# Designing a nanobody against a DUF2267 protein

The target is a DUF2267 domain-containing protein from Micromonosporaceae.

Target sequence: MGEHAKSRPVHEASITPAVRGREPVEAGRLDGVDDRTFAALVAEQAGLAKEEALDLIRATLEQLGGQLSGGESRELALDLPIELAGHVTQHDGQAHPEPLRNFTRHLRERTGLNQDEVTRGLRVVLATLSGLPDSARVQHALGQLPAEYRELARTGA

Starting nanobody: QWQLVESGGGLVQAGGSLRLSCTASGFTVSEHNMAWYRQTAGNEREWVAFIHVFGLIIYAKSVKGRFTISRDNAKNTVYLQMNSLKPEDTAVYYCATKEQTESFGYKYHWGQGTPVTVSS

The two are predicted to dock like this:
Amino acid sequence: MGEHAKSRPVHEASITPAVRGREPVEAGRLDGVDDRTFAALVAEQAGLAKEEALDLIRATLEQLGGQLSGGESRELALDLPIELAGHVTQHDGQAHPEPLRNFTRHLRERTGLNQDEVTRGLRVVLATLSGLPDSARVQHALGQLPAEYRELARTGA
Amino acid sequence: QWQLVESGGGLVQAGGSLRLSCTASGFTVSEHNMAWYRQTAGNEREWVAFIHVFGLIIYAKSVKGRFTISRDNAKNTVYLQMNSLKPEDTAVYYCATKEQTESFGYKYHWGQGTPVTVSS
């Protein structure tokens, strides 16, 4: 792997509340992957209905953004397709990582899926994101989470 | 031992086509993310096309609509069909895969590269 190109200085720290759908500053590197395409992949791989997968993807990205430091949430969004990036909660605060059991409990509460469904879906989402081309920012962001998240994602490339 | 061998590069006129092949040994291409990268002199390698183990296919904006990645699992081979080639596509093309060594840790495996020259 060649040199990691560091982003230019962040021009603006957002002081607004966490905003769903907020556009990332430098998104678009992975054009052609939208919410529906990603949801279909997750649905197939996790045995979910397409709308369930879509809800799970959105909830997962929102929760990840909220648990990462504000800087890492911004960096994560830069490596994601623009529609997916828009779900990453943006803030200027510190990281608030939770145990994986809390993460999956929040996902169950938000999606109505059971633990097995959430676990299968989350595994697919994390493995897919960590496997994207030029995903150094994704890798760095996920490194802020407890090791159990990384272990959950091991089954993918 | 994981190995990747690229072939199919060469000299072609602008507007022409080439098909690159990447044959893997030591692992099964259908079980791993596979990518094509390219590198011009003095620059870092840049990704061109990607196929995720789950079937997601992504292209760099500069090649979308002109290049097609595919795989033939029976031959353990990944292809890059390059159409409507431009002089800017001149590069050494590399096949690559990431071997996951930990949950988020990985090691890249690269082929030797196959040079492509597109003359104007």
């Amino acid at each position: 792997m060649g040199e990691h190109a560091k982003s230019r200085p962040v021009h603006e720290a957002s002081i607004t509340p966490a905003v769903r759908g907020r556009e990332p500053v430098e998104a678009g590197r992975l054009d052609g992957v939208d919410d529906r395409t990603f949801a279909a992949l997750v649905a197939e791989q996790a045995g979910l209905a397409k709308e369930e997968a879509l809800d799970l993807i959105r909830a997962t990205l929102e929760q990840l953004g909220g648990q990462l430091s504000g800087g890492e949430s911004r960096e994560l969004a830069l490596d994601l397709p623009i529609e997916l990036a828009g779900h990453v909660t943006q803030h200027d605060g510190q990281a608030h990582p939770e145990p994986l059991r809390n993460f999956t409990r929040h996902l169950r509460e938000r999606t109505g899926l059971n633990q097995d469904e959430v676990t299968r879906g989350l595994r697919v989402v994390l493995a897919t994101l960590s496997g994207l081309p030029d995903s150094a920012r994704v890798q760095h962001a996920l490194g802020q989470l407890p090791a159990e998240y990384r272990e959950l994602a091991r089954t993918g490339a | 031992q994981w190995q990747l061998v690229e072939s199919g590069g060469g000299l072609v006129q602008a507007g022409g086509s080439l098909r690159l092949s990447c044959t893997a040994s030591g692992f099964t291409v259908s079980e791993h993310n596979m990518a094509w990268y390219r590198q011009t002199a003095g620059n870092e390698r840049e990704w061109v096309a990607f196929i995720h183990v789950f079937g997601l296919i992504i292209y760099a904006k500069s090649v979308k609509g002109r290049f097609t990645i595919s795989r033939d699992n029976a031959k353990n081979t990944v292809y890059l069909q390059m159409n409507s080639l431009k002089p800017e596509d001149t590069a050494v093309y590399y096949c690559a895969t990431k071997e996951q060594t930990e949950s988020f840790g990985y090691k890249y495996h690269w082929g030797q590269g196959t040079p492509v020259t597109v003359s104007s």

All structures and binding changes here are computed predictions, not laboratory observations.

1. Does changing the nanobody's histidine 52 to threonine, leucine 56 to phenylalanine, lysine 98 to tyrosine and phenylalanine 104 to tyrosine improve binding? No, predicted binding is far worse, and the starting design remains the parent for further edits. The original residues touch target Thr128, Leu41, Leu132 and Tyr149, respectively. The new design cannot be placed reliably, so contacts cannot explain the drop.

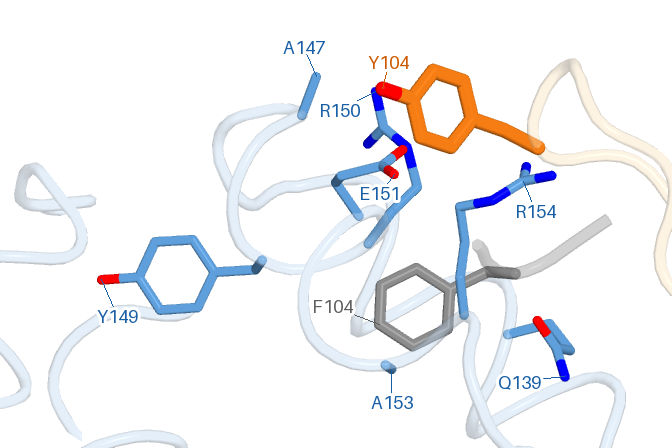
Phenylalanine 104 (old, gray) to tyrosine (new, orange), overlaid on the parent's pose, with target residues including Tyr149 and Arg150 in blue. Dashes in these pictures mark polar contacts in a single prediction; the description keeps to bonds found in a majority of the models.

2. Is it true that phenylalanine 54 to tyrosine would leave binding unaffected? Yes, predicted binding is essentially unchanged, and the parent stays. Both rings at this CDR2 position rest against target Leu41, Gln45 and Val124, though tyrosine loses Ala127. The added hydroxyl appears to bring little.

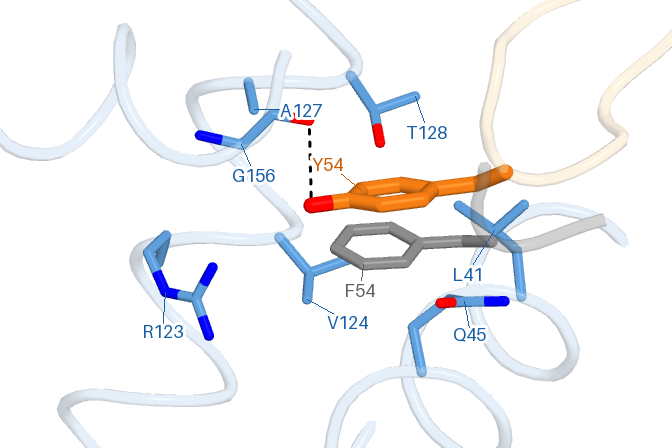
Phenylalanine 54 to tyrosine, beside target Leu41, Gln45 and Val124.

3. Would serine 103 to glycine and glycine 105 to arginine be worth keeping? Yes, predicted binding improves, and this becomes the parent. The new CDR3 residues only graze the target, but binder Phe104 gains contact with target Leu126, and binder Tyr106 hydrogen-bonds to target Ser130. Relocating the flexible glycine may help the loop seat these rings.

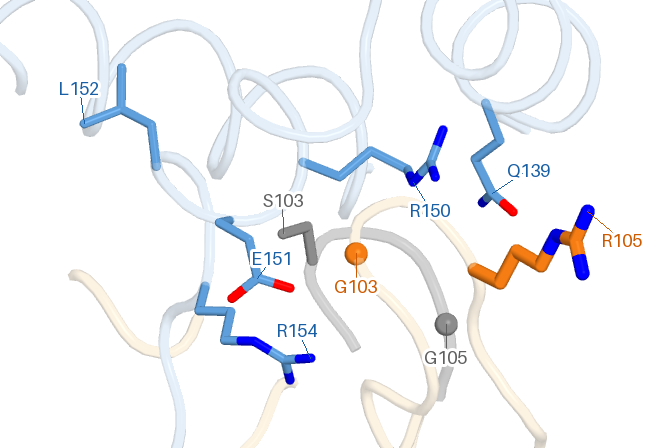
Serine 103 to glycine and glycine 105 to arginine, near target Gln139 and Arg150.

4. Do phenylalanine 50 to tyrosine and tyrosine 59 to lysine give better affinity than the parent has? No, predicted affinity is poorer, and both edits are dropped. In CDR2, Tyr50 keeps the packing against target Leu132 and Pro133 and adds a hydrogen bond to the Gly131 backbone. Binder position 59 only skims target Asp31 either way. Burying a hydroxyl may cost more than its bond returns, though either edit could be responsible.

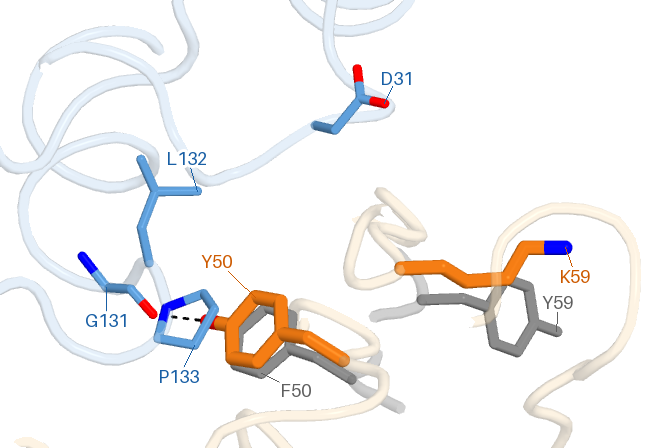
Phenylalanine 50 to tyrosine and tyrosine 59 to lysine, with target Asp31 and Gly131.

5. Do isoleucine 58 to tryptophan, lysine 98 to glutamine, glycine 103 to glutamate and tyrosine 106 to threonine reduce affinity? Yes, modelled affinity falls, so the parent stays. The binder's bulky Trp58 trades target Leu30 and Pro133 for Thr128 and Leu132, while Glu103 leans on target Arg150. Its Gln98 and Thr106 give up hydrogen bonds to target Leu132 and Ser130, respectively. The losses may outweigh the gains.

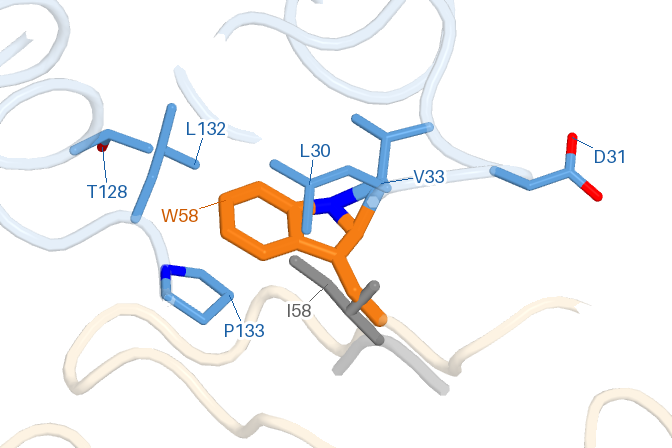
Isoleucine 58 to tryptophan, among target Leu30, Val33, Thr128 and Leu132.

6. Does phenylalanine 104 to threonine damage binding? It does: predicted binding suffers, and the edit is discarded. This CDR3 ring nestles among target Leu126, Ser130, Leu142, Tyr149, Arg150 and Ala153, whereas threonine hardly reaches Arg150. A small polar side chain probably leaves this largely hydrophobic pocket unfilled.

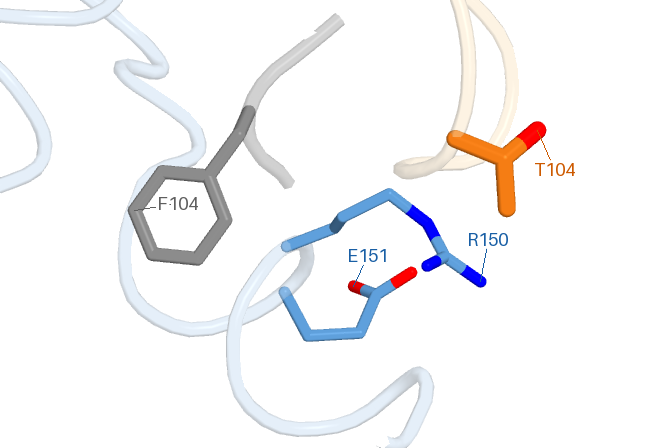
Phenylalanine 104 to threonine near target Arg150, with the parent overlaid on the new pose.

7. Do glycine 103 to lysine and phenylalanine 104 to leucine make the nanobody bind better? No, it is predicted to bind worse, and neither edit is kept. Binder Lys103 forms a salt bridge with target Glu151, but Leu104 misses target Leu126, Ser130 and Tyr149, which the ring reaches. Hydrophobicity without the ring's size may be insufficient, although the leucine is not tested alone.

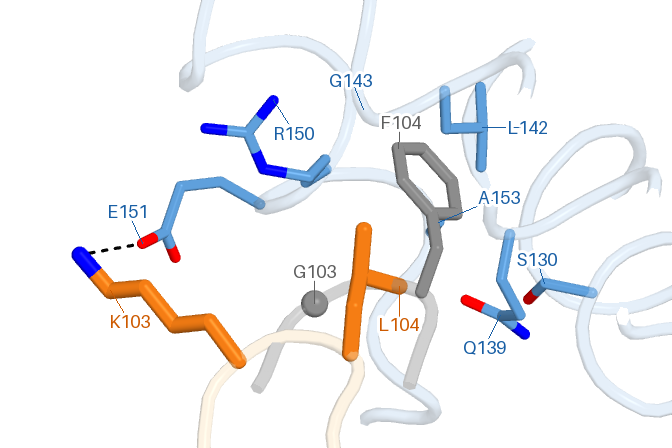
Glycine 103 to lysine and phenylalanine 104 to leucine, with target Leu142, Arg150 and Glu151.

8. Would phenylalanine 54 to leucine leave binding unaffected? No, predicted binding rises, making this the new parent. Leucine stays against target Gln45 and exchanges Val124, Ala127 and Thr155 for Leu41 and Glu44. As the nanobody shifts, its His52 reaches target Leu41 and its Leu56 reaches target Thr37. The smaller side chain may let CDR2 settle against this helix.

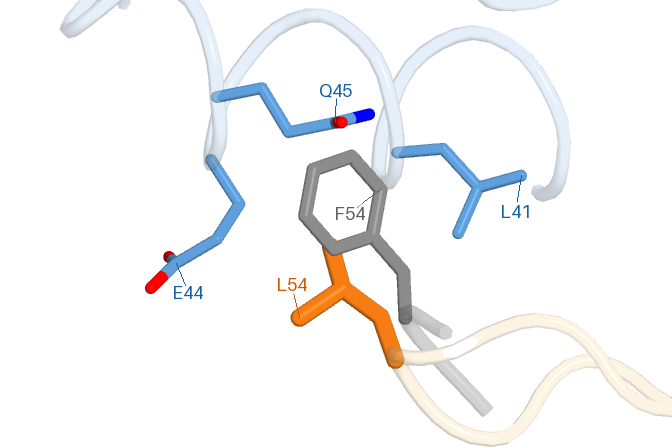
Phenylalanine 54 to leucine beside target Leu41, Glu44 and Gln45, with the parent overlaid on the new pose.

9. Would isoleucine 58 to phenylalanine be worth adopting? No, predicted binding declines sharply. In CDR2, isoleucine lies against target loop residues Leu30 and Val33. The ring keeps Val33 but leaves Leu30 for Thr37 and Leu41, while binder Leu56 loses target Thr37. A compact, branched side chain seems to fit here, whereas a ring may crowd its neighbour.

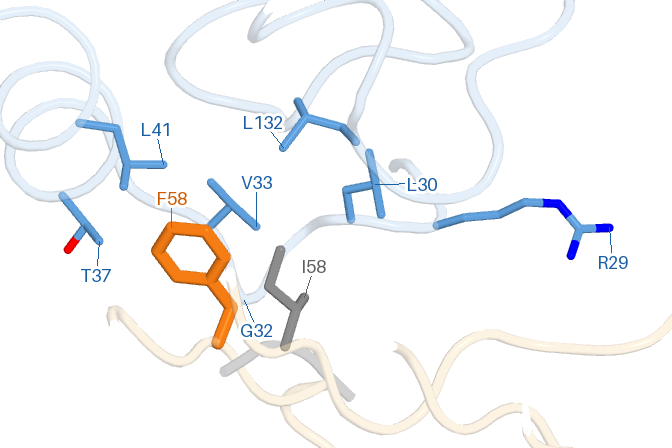
Isoleucine 58 to phenylalanine, among target Leu30, Val33, Thr37 and Leu41.

10. Do glutamate 31 to aspartate and glutamate 102 to aspartate improve on the parent's affinity? No, predicted affinity is about equal, so the parent stays. Position 31 in CDR1 has no lasting target contact either way. In CDR3, the shorter Asp102 loses a salt bridge with target Arg154, suggesting that this bridge contributes little.

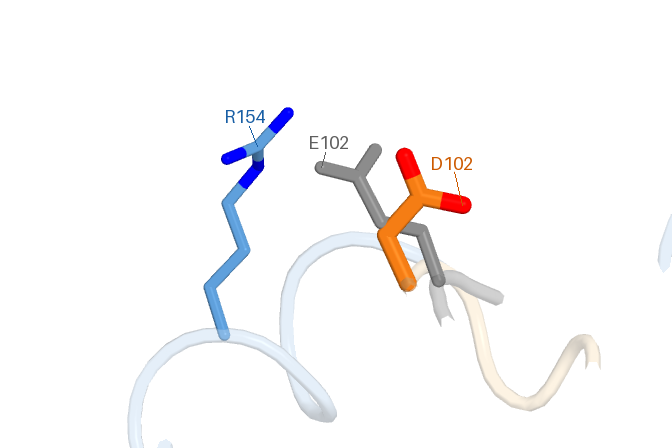
Glutamate 102 to aspartate near target Arg154, with the parent overlaid on the new pose.

11. Do histidine 52 to isoleucine, leucine 54 to tryptophan, glutamate 102 to tyrosine and tyrosine 106 to histidine reduce affinity? Yes, computed affinity drops, and the edits are set aside. Binder Trp54 covers more surface, and Tyr102 and His106 find new hydrogen bonds. However, binder Ile52 loses target Leu41, and binder Asn33 loses its bond to the target's Gly131 backbone. New contacts may not repay a disturbed fit.

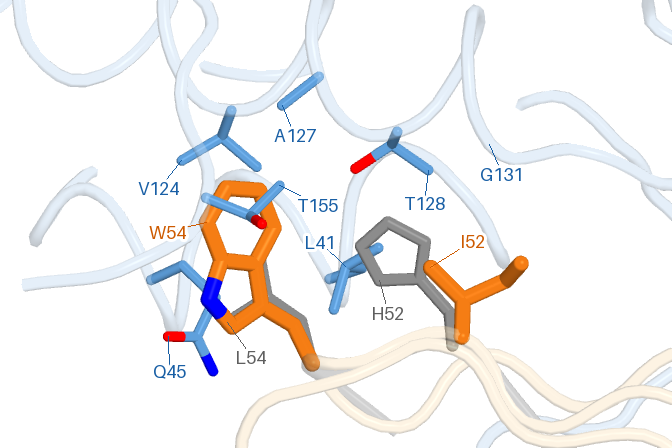
Histidine 52 to isoleucine and leucine 54 to tryptophan near target Leu41 and Gln45, with the parent overlaid on the new pose.

12. Do histidine 52 to phenylalanine and glycine 103 to alanine harm binding? They do: predicted binding weakens, and the parent stays. Binder Phe52 keeps target Leu41 and adds Leu132, while Ala103 presses closer to target Arg150. These contacts do not explain the decline, though the shifted pose also rearranges hydrogen bonds elsewhere.

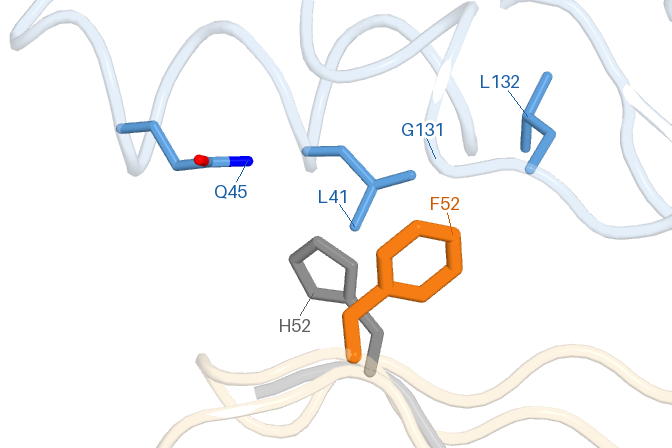
Histidine 52 to phenylalanine, beside target Leu41 and Leu132.

13. Do phenylalanine 50 to arginine, histidine 52 to leucine, lysine 98 to tyrosine and glutamine 100 to valine strengthen binding? No, predicted binding is far worse, and none is kept. The parent's Phe50 covers target Leu132 and Pro133, a nonpolar patch that may suit charged arginine poorly. With no dependable pose for this design, that remains a guess.

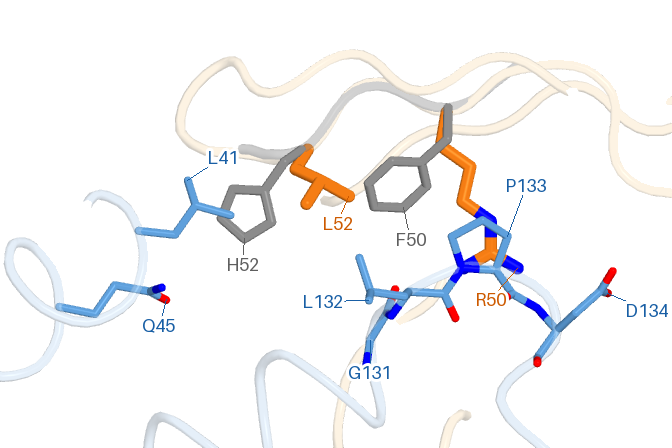
Phenylalanine 50 to arginine and histidine 52 to leucine, overlaid on the parent's pose near target Leu41, Leu132 and Pro133.

14. Would binding be unaffected by asparagine 33 to alanine, leucine 54 to phenylalanine, lysine 98 to tyrosine and arginine 105 to glycine? No, it is predicted to drop, so the parent stays. Binder Ala33 loses the hydrogen bond to target Gly131, and Tyr98 trades bonds to target Ser130, Leu132 and Ser135 for contact with Pro133. The other two edits reverse earlier accepted ones, so several causes are plausible.

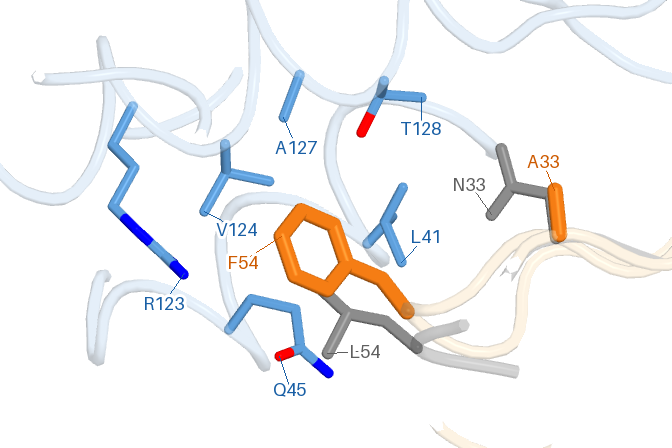
Asparagine 33 to alanine and leucine 54 to phenylalanine, with target Gln45 and Val124 and the parent overlaid on the new pose.

15. Would lysine 98 to leucine, threonine 101 to isoleucine, glutamate 102 to aspartate and lysine 107 to arginine be worth keeping? Yes, predicted binding improves, and this becomes the parent. In CDR3, Leu98 gives up lysine's hydrogen bonds, Asp102 leaves target Arg154 for Arg150, Ile101 only brushes the target, and Arg107 makes no stable contact. The benefit may come from the shifted pose, in which binder Tyr37 hydrogen-bonds to target Asp134 and binder His52 to the target's Ala127 backbone. No single edit can take the credit.

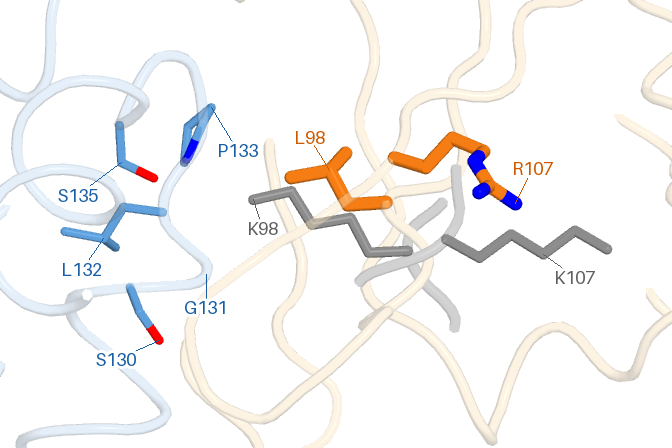
Lysine 98 to leucine and lysine 107 to arginine, with target Gly131, Leu132 and Pro133.

16. Does glutamate 31 to tyrosine give better affinity than the parent has? No, predicted affinity is about equal, and the edit is left out. Neither side chain at this CDR1 position holds on to the target, which probably explains the indifference.

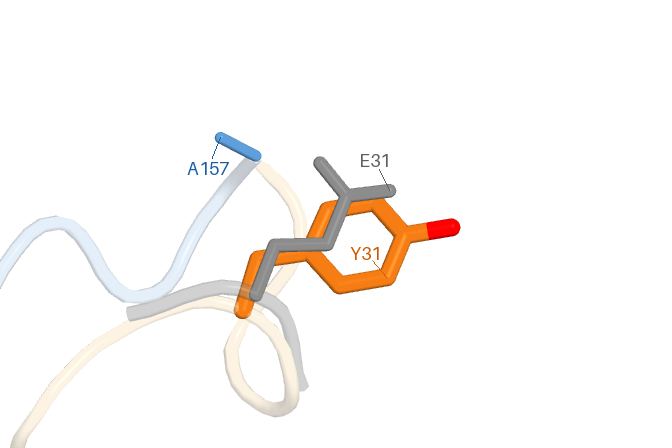
Glutamate 31 to tyrosine, with target Ala157.

The best overall is design 15, which also carries the edits of designs 3 and 8. It has a confidently modelled interface and is predicted to bind far better than the start.

Final nanobody: QWQLVESGGGLVQAGGSLRLSCTASGFTVSEHNMAWYRQTAGNEREWVAFIHVLGLIIYAKSVKGRFTISRDNAKNTVYLQMNSLKPEDTAVYYCATLEQIDGFRYRYHWGQGTPVTVSS

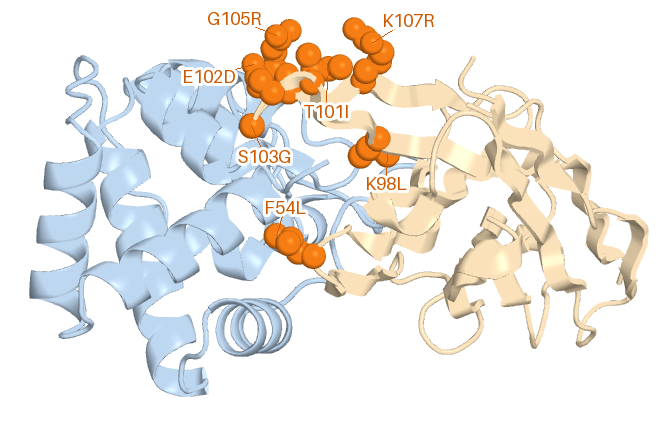
The final complex, with the target pale blue, the nanobody pale orange and side chains that differ from the start as orange spheres.

What does this target want from a binder? The predictions favor phenylalanine at binder position 104, filling the pocket lined by target Leu126, Leu142 and Tyr149. In CDR2 they favor compact aliphatic side chains: Ile58 against target Val33, and Leu54 near target Gln45. Around target Gly131 to Asp134, the best design keeps its aromatic Trp47, Phe50 and Tyr106 for packing, and its Asn33 and Tyr37 for hydrogen bonds, although none is tested alone. The predictions also favor binder Gly103 with Arg105, and Leu98, Ile101, Asp102 and Arg107 as a group, perhaps for how they position CDR3.

The clearest things to avoid in the binder are a ring at 58 and a small polar residue at 104. Replacing Phe50 or His52, or putting tyrosine at 98, always accompanies poorer predicted binding, though only ever alongside other edits. Position 31 seems to offer little, and an extra salt bridge or hydrogen bond does not by itself assure a better prediction.